Q: The target is an outer membrane protein beta-barrel domain-containing protein from Idiomarina: MQGIFKKLSLVTLSALASTSALAQQPMQWNDYYIAVQGSQFSADSGAADIPTAKPNVLSFAVGQTIHPNVAVEARLGFGVANDTISYEVMPGTSINSEVELDYAVSLLAKPQAQLTNQLSVYALAGWSRSEISSGGTSGAESGLSVGAGFEVKTSQQLGFYLDWLRLMDEDYFELSSINLGMTYRF

The starting minibinder is: DDEDEDEDEREKRRKKRRMKLFAAKMVYNNALKLIKKLAKGGDSKKARELLAATLPFIARILA

Predicted complex (target, then binder):
Amino acid sequence: MQGIFKKLSLVTLSALASTSALAQQPMQWNDYYIAVQGSQFSADSGAADIPTAKPNVLSFAVGQTIHPNVAVEARLGFGVANDTISYEVMPGTSINSEVELDYAVSLLAKPQAQLTNQLSVYALAGWSRSEISSGGTSGAESGLSVGAGFEVKTSQQLGFYLDWLRLMDEDYFELSSINLGMTYRF
Amino acid sequence: DDEDEDEDEREKRRKKRRMKLFAAKMVYNNALKLIKKLAKGGDSKKARELLAATLPFIARILA
């Protein structure tokens, strides 16, 4: 079992390295960008008696515009503020659980359209994996991701963006985020 | 053909079970912390009542 996780991690790193090999095209360094973002995540277990947890997350991203209308992007996030949720186990007695987002990784295709010289809109589609911890236990899940957002470019290098990403959605749980960040194109 | 659809449903059931188990463990561990605190503070009646309520609560999560 542990060997499978190590192999999956190596495949993930190899995929990122393969993307870097495509980046060796001779002329287009400003096709690449990095980003930093702050996020509020929403983790909803679907259990009626357990409220949604909303930890705050700091994420870093790297991306490449591979076509005027398409970028590819990888995001890696870490929790920076836990959320404490409260729920009643019996009348008059509530339990507090502190929920931490340990990490979130997303690999995304980013179809986009430039509406003005400064404003672009985009969708996000891809895959995410995240680990959440509470009460001395942790769980990791993965799933298909979708999202949408917009970016305002303030210079040829600097932009600011706001997007929403549903990292994964299952009948019994949902993980989503609203994200505010800035990009640097080099 | 039909095996691909069955495998997708099996994976959804596995994810559901993992998340239910995570939620159950979270409740169990945090309830135990409060139960121990109440018992140490001399409120043994409330500690016993909380223990008795926690198990059915967890059973509802796992159902």

A: Every structure and change in binding described here is predicted, not measured.

Q: Binder Arg18 forms a salt bridge with target Glu141, and Leu50 rests on target Val89 and Thr93. True or false: R18K+L50E would boost affinity.

A: False; predicted affinity goes down. No reliable bound arrangement emerges. Glutamate may suit Leu50's largely nonpolar site poorly, but either substitution could be responsible.

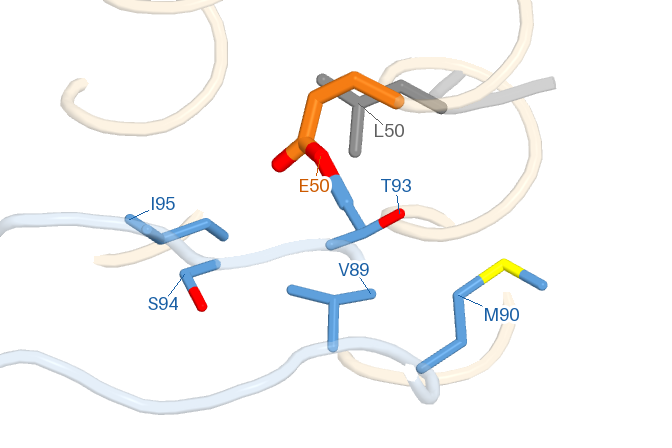
L50E, with the old side chain gray, the new one orange, and target residues including Val89, Met90 and Thr93 blue. Here and below, any dashes link polar atoms that lie close in one sampled model; the text counts only contacts that most of the models share.

Q: Binder Arg14 and Leu51 make no lasting target contact. Is R14H+L51F likely to hurt the interaction?

A: No, it is predicted to stay about the same, so the parent sequence stands. Neither replacement engages the target, though binder Lys46 gains contact with target Met90.

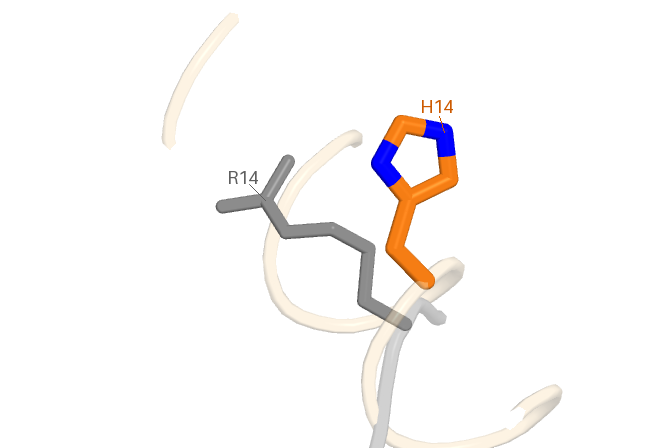
R14H, with no target residue close enough to draw.

Q: Binder Asn30 hydrogen-bonds to target Ser97, and Ala31 grazes target Ile95. What's N30D+A31S likely to do to binding?

A: Enhance it, by prediction, and this candidate becomes the parent sequence. Asp30 keeps the hydrogen bond, while Ser31 settles against Ile95. A carboxylate may accept that bond more strongly, though either substitution could contribute.

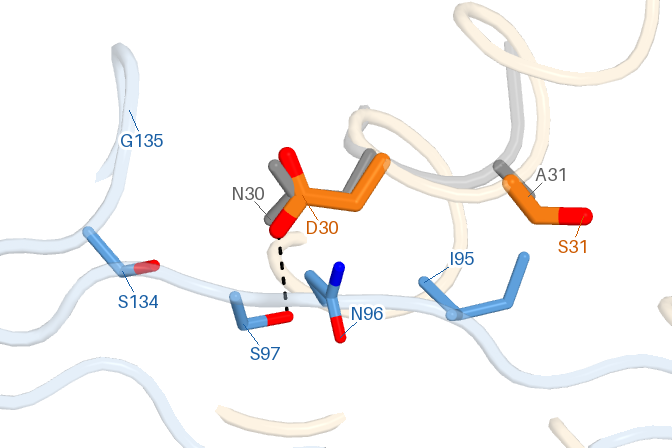
N30D+A31S near target Ile95, Asn96 and Ser97.

Q: Binder Thr54 brushes target Val89, while Phe57 lies against target Asp49, Tyr87 and Val89. Tell me what T54F+F57K does to affinity.

A: It lowers predicted affinity sharply. Phe54 still only brushes Val89. Lys57 gains a salt bridge to Asp49 and a hydrogen bond to target Glu88's backbone, but packing shifts at binder Met26, Asp30 and Leu50. The new polar contacts may not compensate for Phe57's ring.

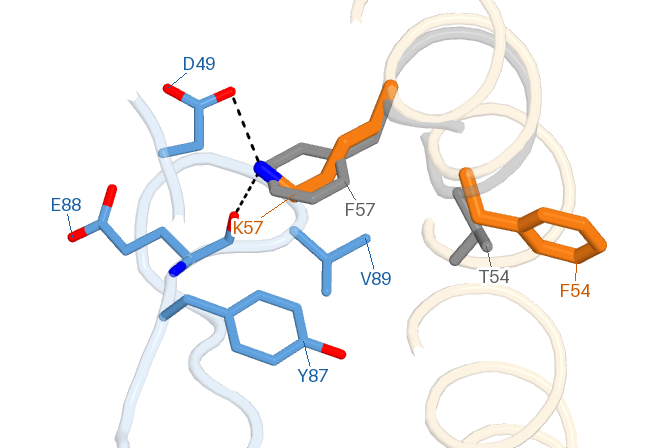
T54F+F57K near target Asp49, Tyr87, Glu88 and Val89.

Q: Binder Lys16 touches target Tyr172, and Phe22 covers target Ile132, Ser133 and Thr137 through Gly139. Does K16E+F22L weaken or strengthen the grip?

A: Neither; the modelled grip is essentially unchanged, and the pair isn't kept. Glu16 still touches Tyr172. Leu22 loses Ile132 and Ser133 but holds the rest, so a smaller hydrophobic residue may suffice.

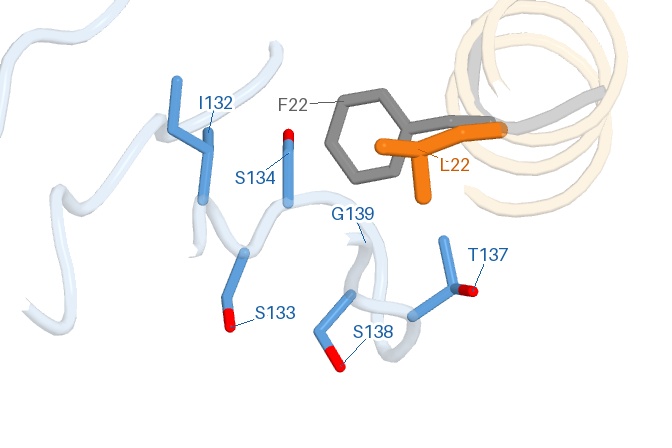
F22L near target Ile132, Thr137, Ser138 and Gly139.

Q: Binder Phe22 covers that patch, and Asp30 bonds to target Ser97. If F22Q+D30H were the only difference from the parent sequence, would binding remain the same?

A: No, predicted binding decreases greatly. His30 keeps the bond and adds contact with target Ser134 and Gly135, but Gln22 only skims target Ser138 and Gly139. Lost hydrophobic coverage is a plausible cause, as is losing Asp30's charge.

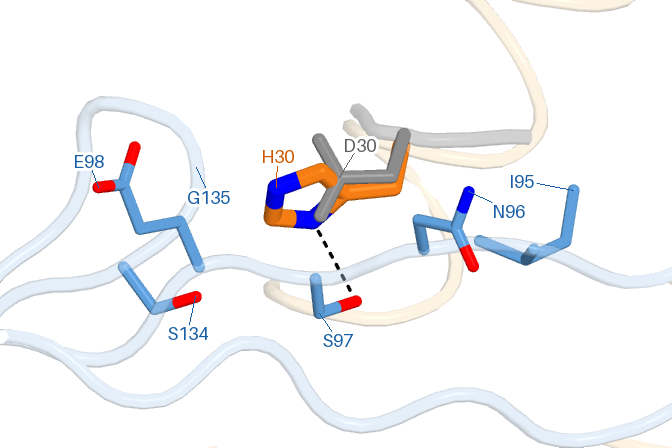
D30H near target Ser97, Ser134 and Gly135.

Q: Binder Met19 meets target Glu141, Tyr172 and Phe173, and Lys25 meets target Thr137. True or false: M19L+K25A would boost affinity.

A: False; computed affinity stays about level, and the parent sequence remains. Both replacements keep those contacts, suggesting that leucine can stand in for methionine and that Lys25's charge is dispensable.

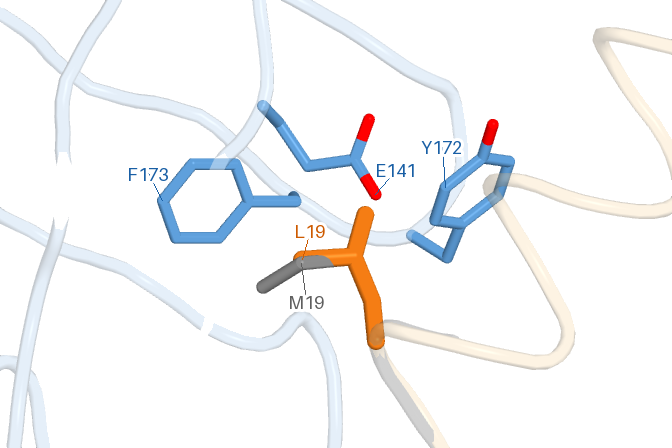
M19L near target Glu141, Tyr172 and Phe173.

Q: Binder Lys46 leans on target Met90 and Thr93, and Phe57 on target Asp49, Tyr87 and Val89. Is K46Q+F57I likely to hurt?

A: Yes, it is expected to hurt binding. Gln46 hardly reaches its partners, and Ile57 loses Tyr87. A shorter, branched side chain probably cannot span the ring's site, though both losses may matter.

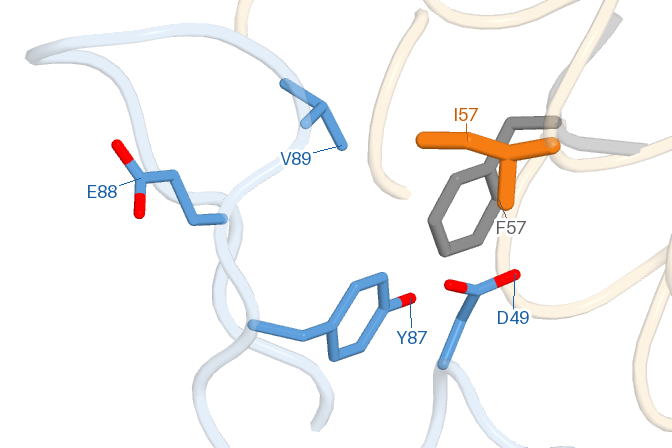
F57I near target Asp49, Tyr87 and Val89.

Q: Binder Asp30 bonds to target Ser97, and Glu49 touches target Met90. What's D30N+E49K likely to do?

A: Diminish binding, the prediction says. Both replacements keep the same partners, so contacts don't explain it. Each substitution makes the binder more positive, which may be unfavorable at these sites.

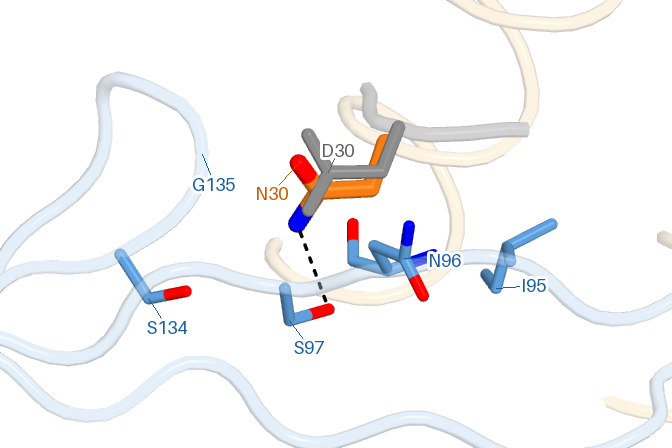
D30N near target Ile95, Asn96 and Ser97.

Q: Binder Lys16 rests on target Tyr172, while Leu51 has no stable target partner. Tell me what K16E+L51Y does to affinity.

A: It raises predicted affinity, and both substitutions join the parent sequence. Glu16 keeps Tyr172 and Tyr51 finds no partner, leaving the gain unexplained. K16E brings no net gain alongside F22L, and neither substitution can be credited alone.

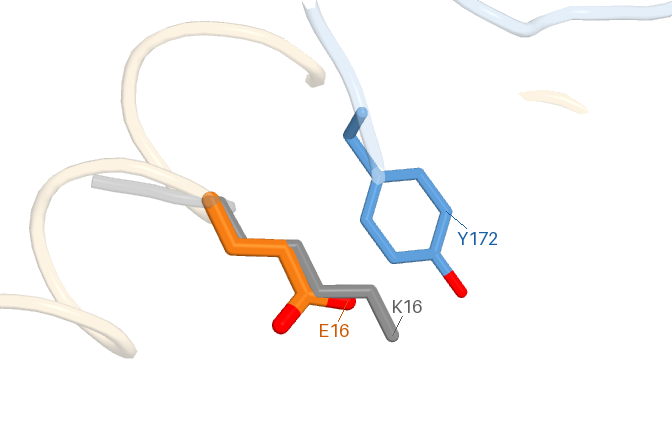
K16E near target Tyr172.

Q: Binder Met19 sits against target Glu141, Tyr172 and Phe173, and Ala53 against target Met90. Does M19E+A53Y weaken or strengthen the grip?

A: It weakens the modelled grip. Glu19 hydrogen-bonds to Phe173's backbone but brings negative charge near Glu141. Tyr53 adds target Val89 and Pro91, while binder Ile61 loses target Ile50. Charge repulsion may outweigh the additions.

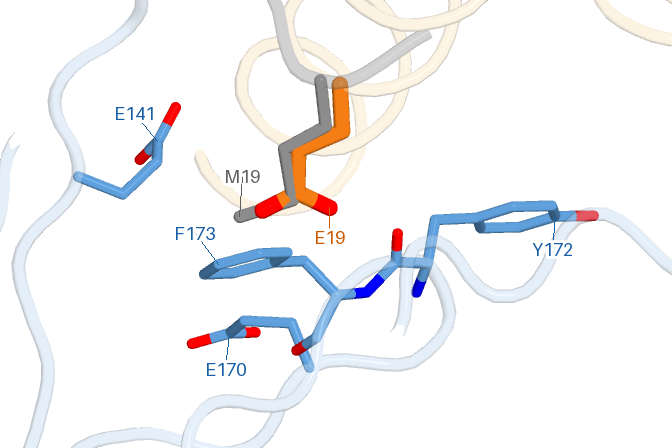
M19E near target Glu141, Glu170, Tyr172 and Phe173.

Q: Binder Glu11 makes no lasting target contact, and Asp30 bonds to target Ser97. With E11D+D30N as the only difference, would binding remain the same?

A: No, computed binding decreases. Asp11 stays unengaged, and Asn30 keeps the bond while also touching target Asn96. Both candidates restoring asparagine fare worse, which suggests that aspartate itself helps.

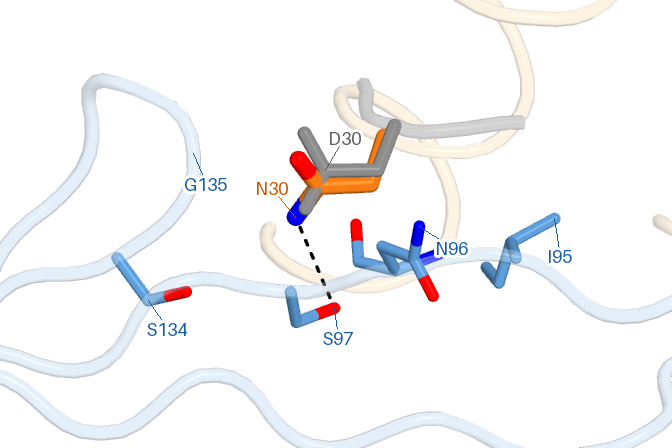
D30N near target Asn96, Ser97 and Ser134.

Q: Binder Met26 nestles among target Ile50, Tyr87, Ser97 and Ser134, and Lys46 meets target Met90 and Thr93. True or false: M26N+K46T would boost affinity.

A: False; predicted affinity falls steeply, with no dependable complex to inspect. Short, polar asparagine probably cannot fill methionine's site, though K46T may share the blame.

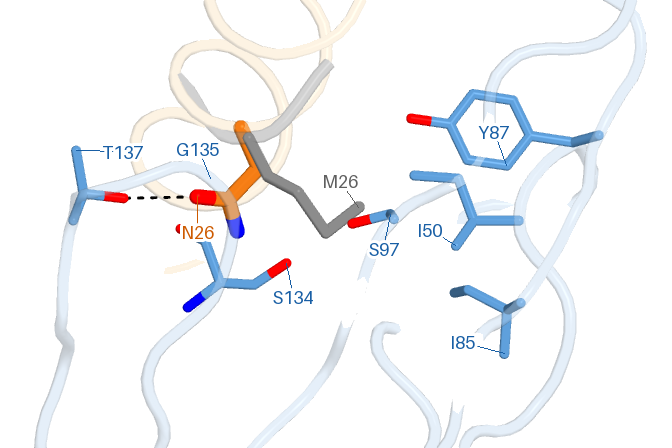
M26N near target Ile50, Tyr87, Ser97 and Ser134.

Q: Binder Asp30 bonds to target Ser97, and Ser31 now just grazes target Val89 and Ile95. Is D30P+S31Y likely to hurt?

A: Yes, it is predicted to hurt badly, and the binder's placement becomes uncertain. Proline cannot make that side-chain bond and may distort the first helix, while tyrosine may crowd the interface.

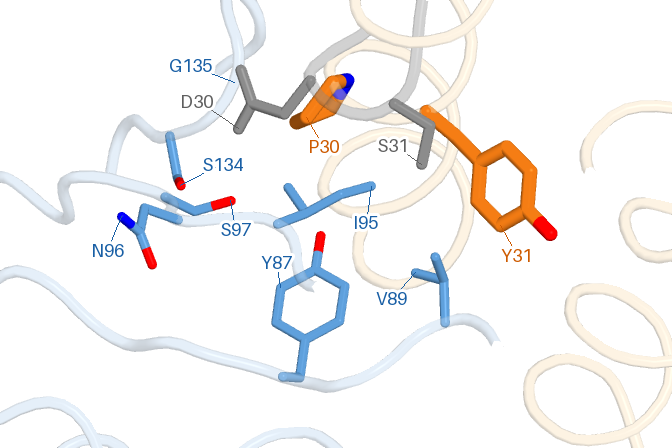
D30P+S31Y near target Val89, Ile95 and Ser97.

Q: Binder Ala23 scarcely reaches target Ile50, and Pro56 has no stable target partner. What's A23I+P56E likely to do?

A: It is predicted to enhance binding, and this candidate becomes the parent sequence. Ile23 fits against target Ser45 and Ile50, and binder Ser31 regains target Ile95. Binder Met19, Arg60 and Ile61 lose target Glu141, Asp49 and Ile50, respectively. Isoleucine may fill a gap, and although Glu56 stays unengaged, removing proline may steady the second helix.

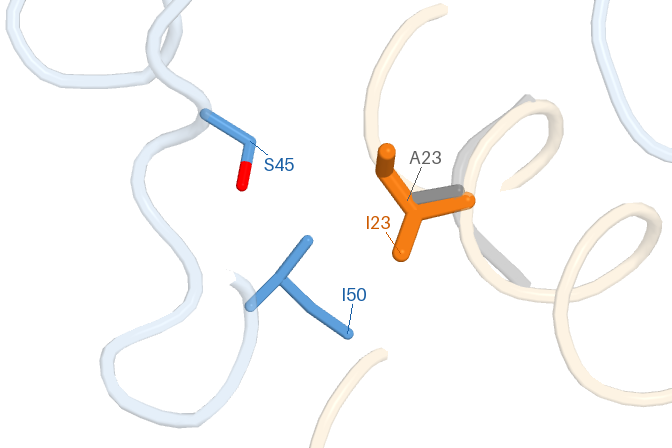
A23I near target Ser45 and Ile50.

Q: Binder Ile23 touches target Ser45 and Ile50, and Ser31 touches target Ile95. Tell me what I23M+S31H does to affinity.

A: It lowers computed affinity greatly, leaving no trustworthy bound structure. Flexible methionine may fit less well, or histidine, like tyrosine, may be too bulky at binder position 31.

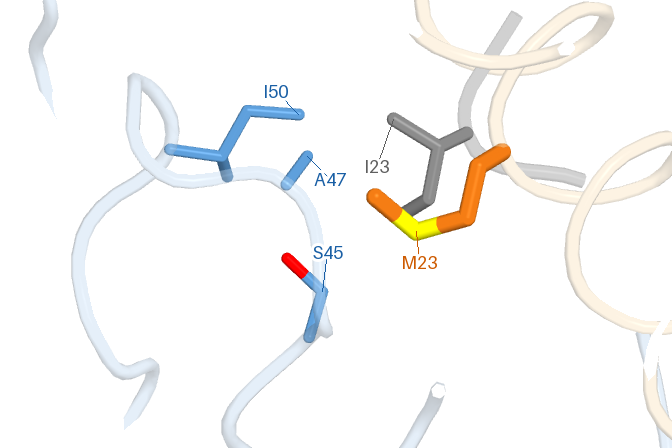
I23M near target Ser45, Ala47 and Ile50.

Q: Which candidate is best overall?

A: The one carrying K16E+A23I+N30D+A31S+L51Y+P56E, which has a confidently modelled interface and is predicted to bind far better than the start: DDEDEDEDEREKRRKERRMKLFIAKMVYNDSLKLIKKLAKGGDSKKARELYAATLEFIARILA

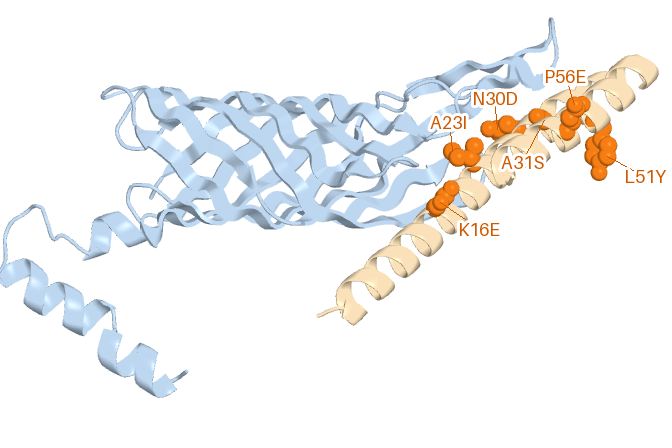
The final complex, with the target pale blue, the binder pale orange and the substituted side chains as orange spheres.

Q: What does this target want from a binder?

A: The predictions favor hydrophobic side chains along the binder's first helix: methionine or leucine at 19 against target Tyr172 and Phe173, phenylalanine or leucine at 22 over target Thr137 through Gly139, Ile23 against target Ile50, and Met26 beside target Tyr87. They also favor Asp30 bonding to target Ser97 and a small residue at 31. Binder Arg18 pairs with target Glu141, while binder Lys15 and Asn29 bond to the target's backbone.

On the second helix, they favor keeping Lys46 and nonpolar Leu50 around target Met90, and aromatic Phe57 across target Tyr87 and Val89.

They disfavor polar or charged replacements at binder positions 22, 26, 50 and 57, negative charge at 19, loss of aspartate at 30, and bulk at 31. Because the substitutions come in pairs, each single-position preference remains an inference.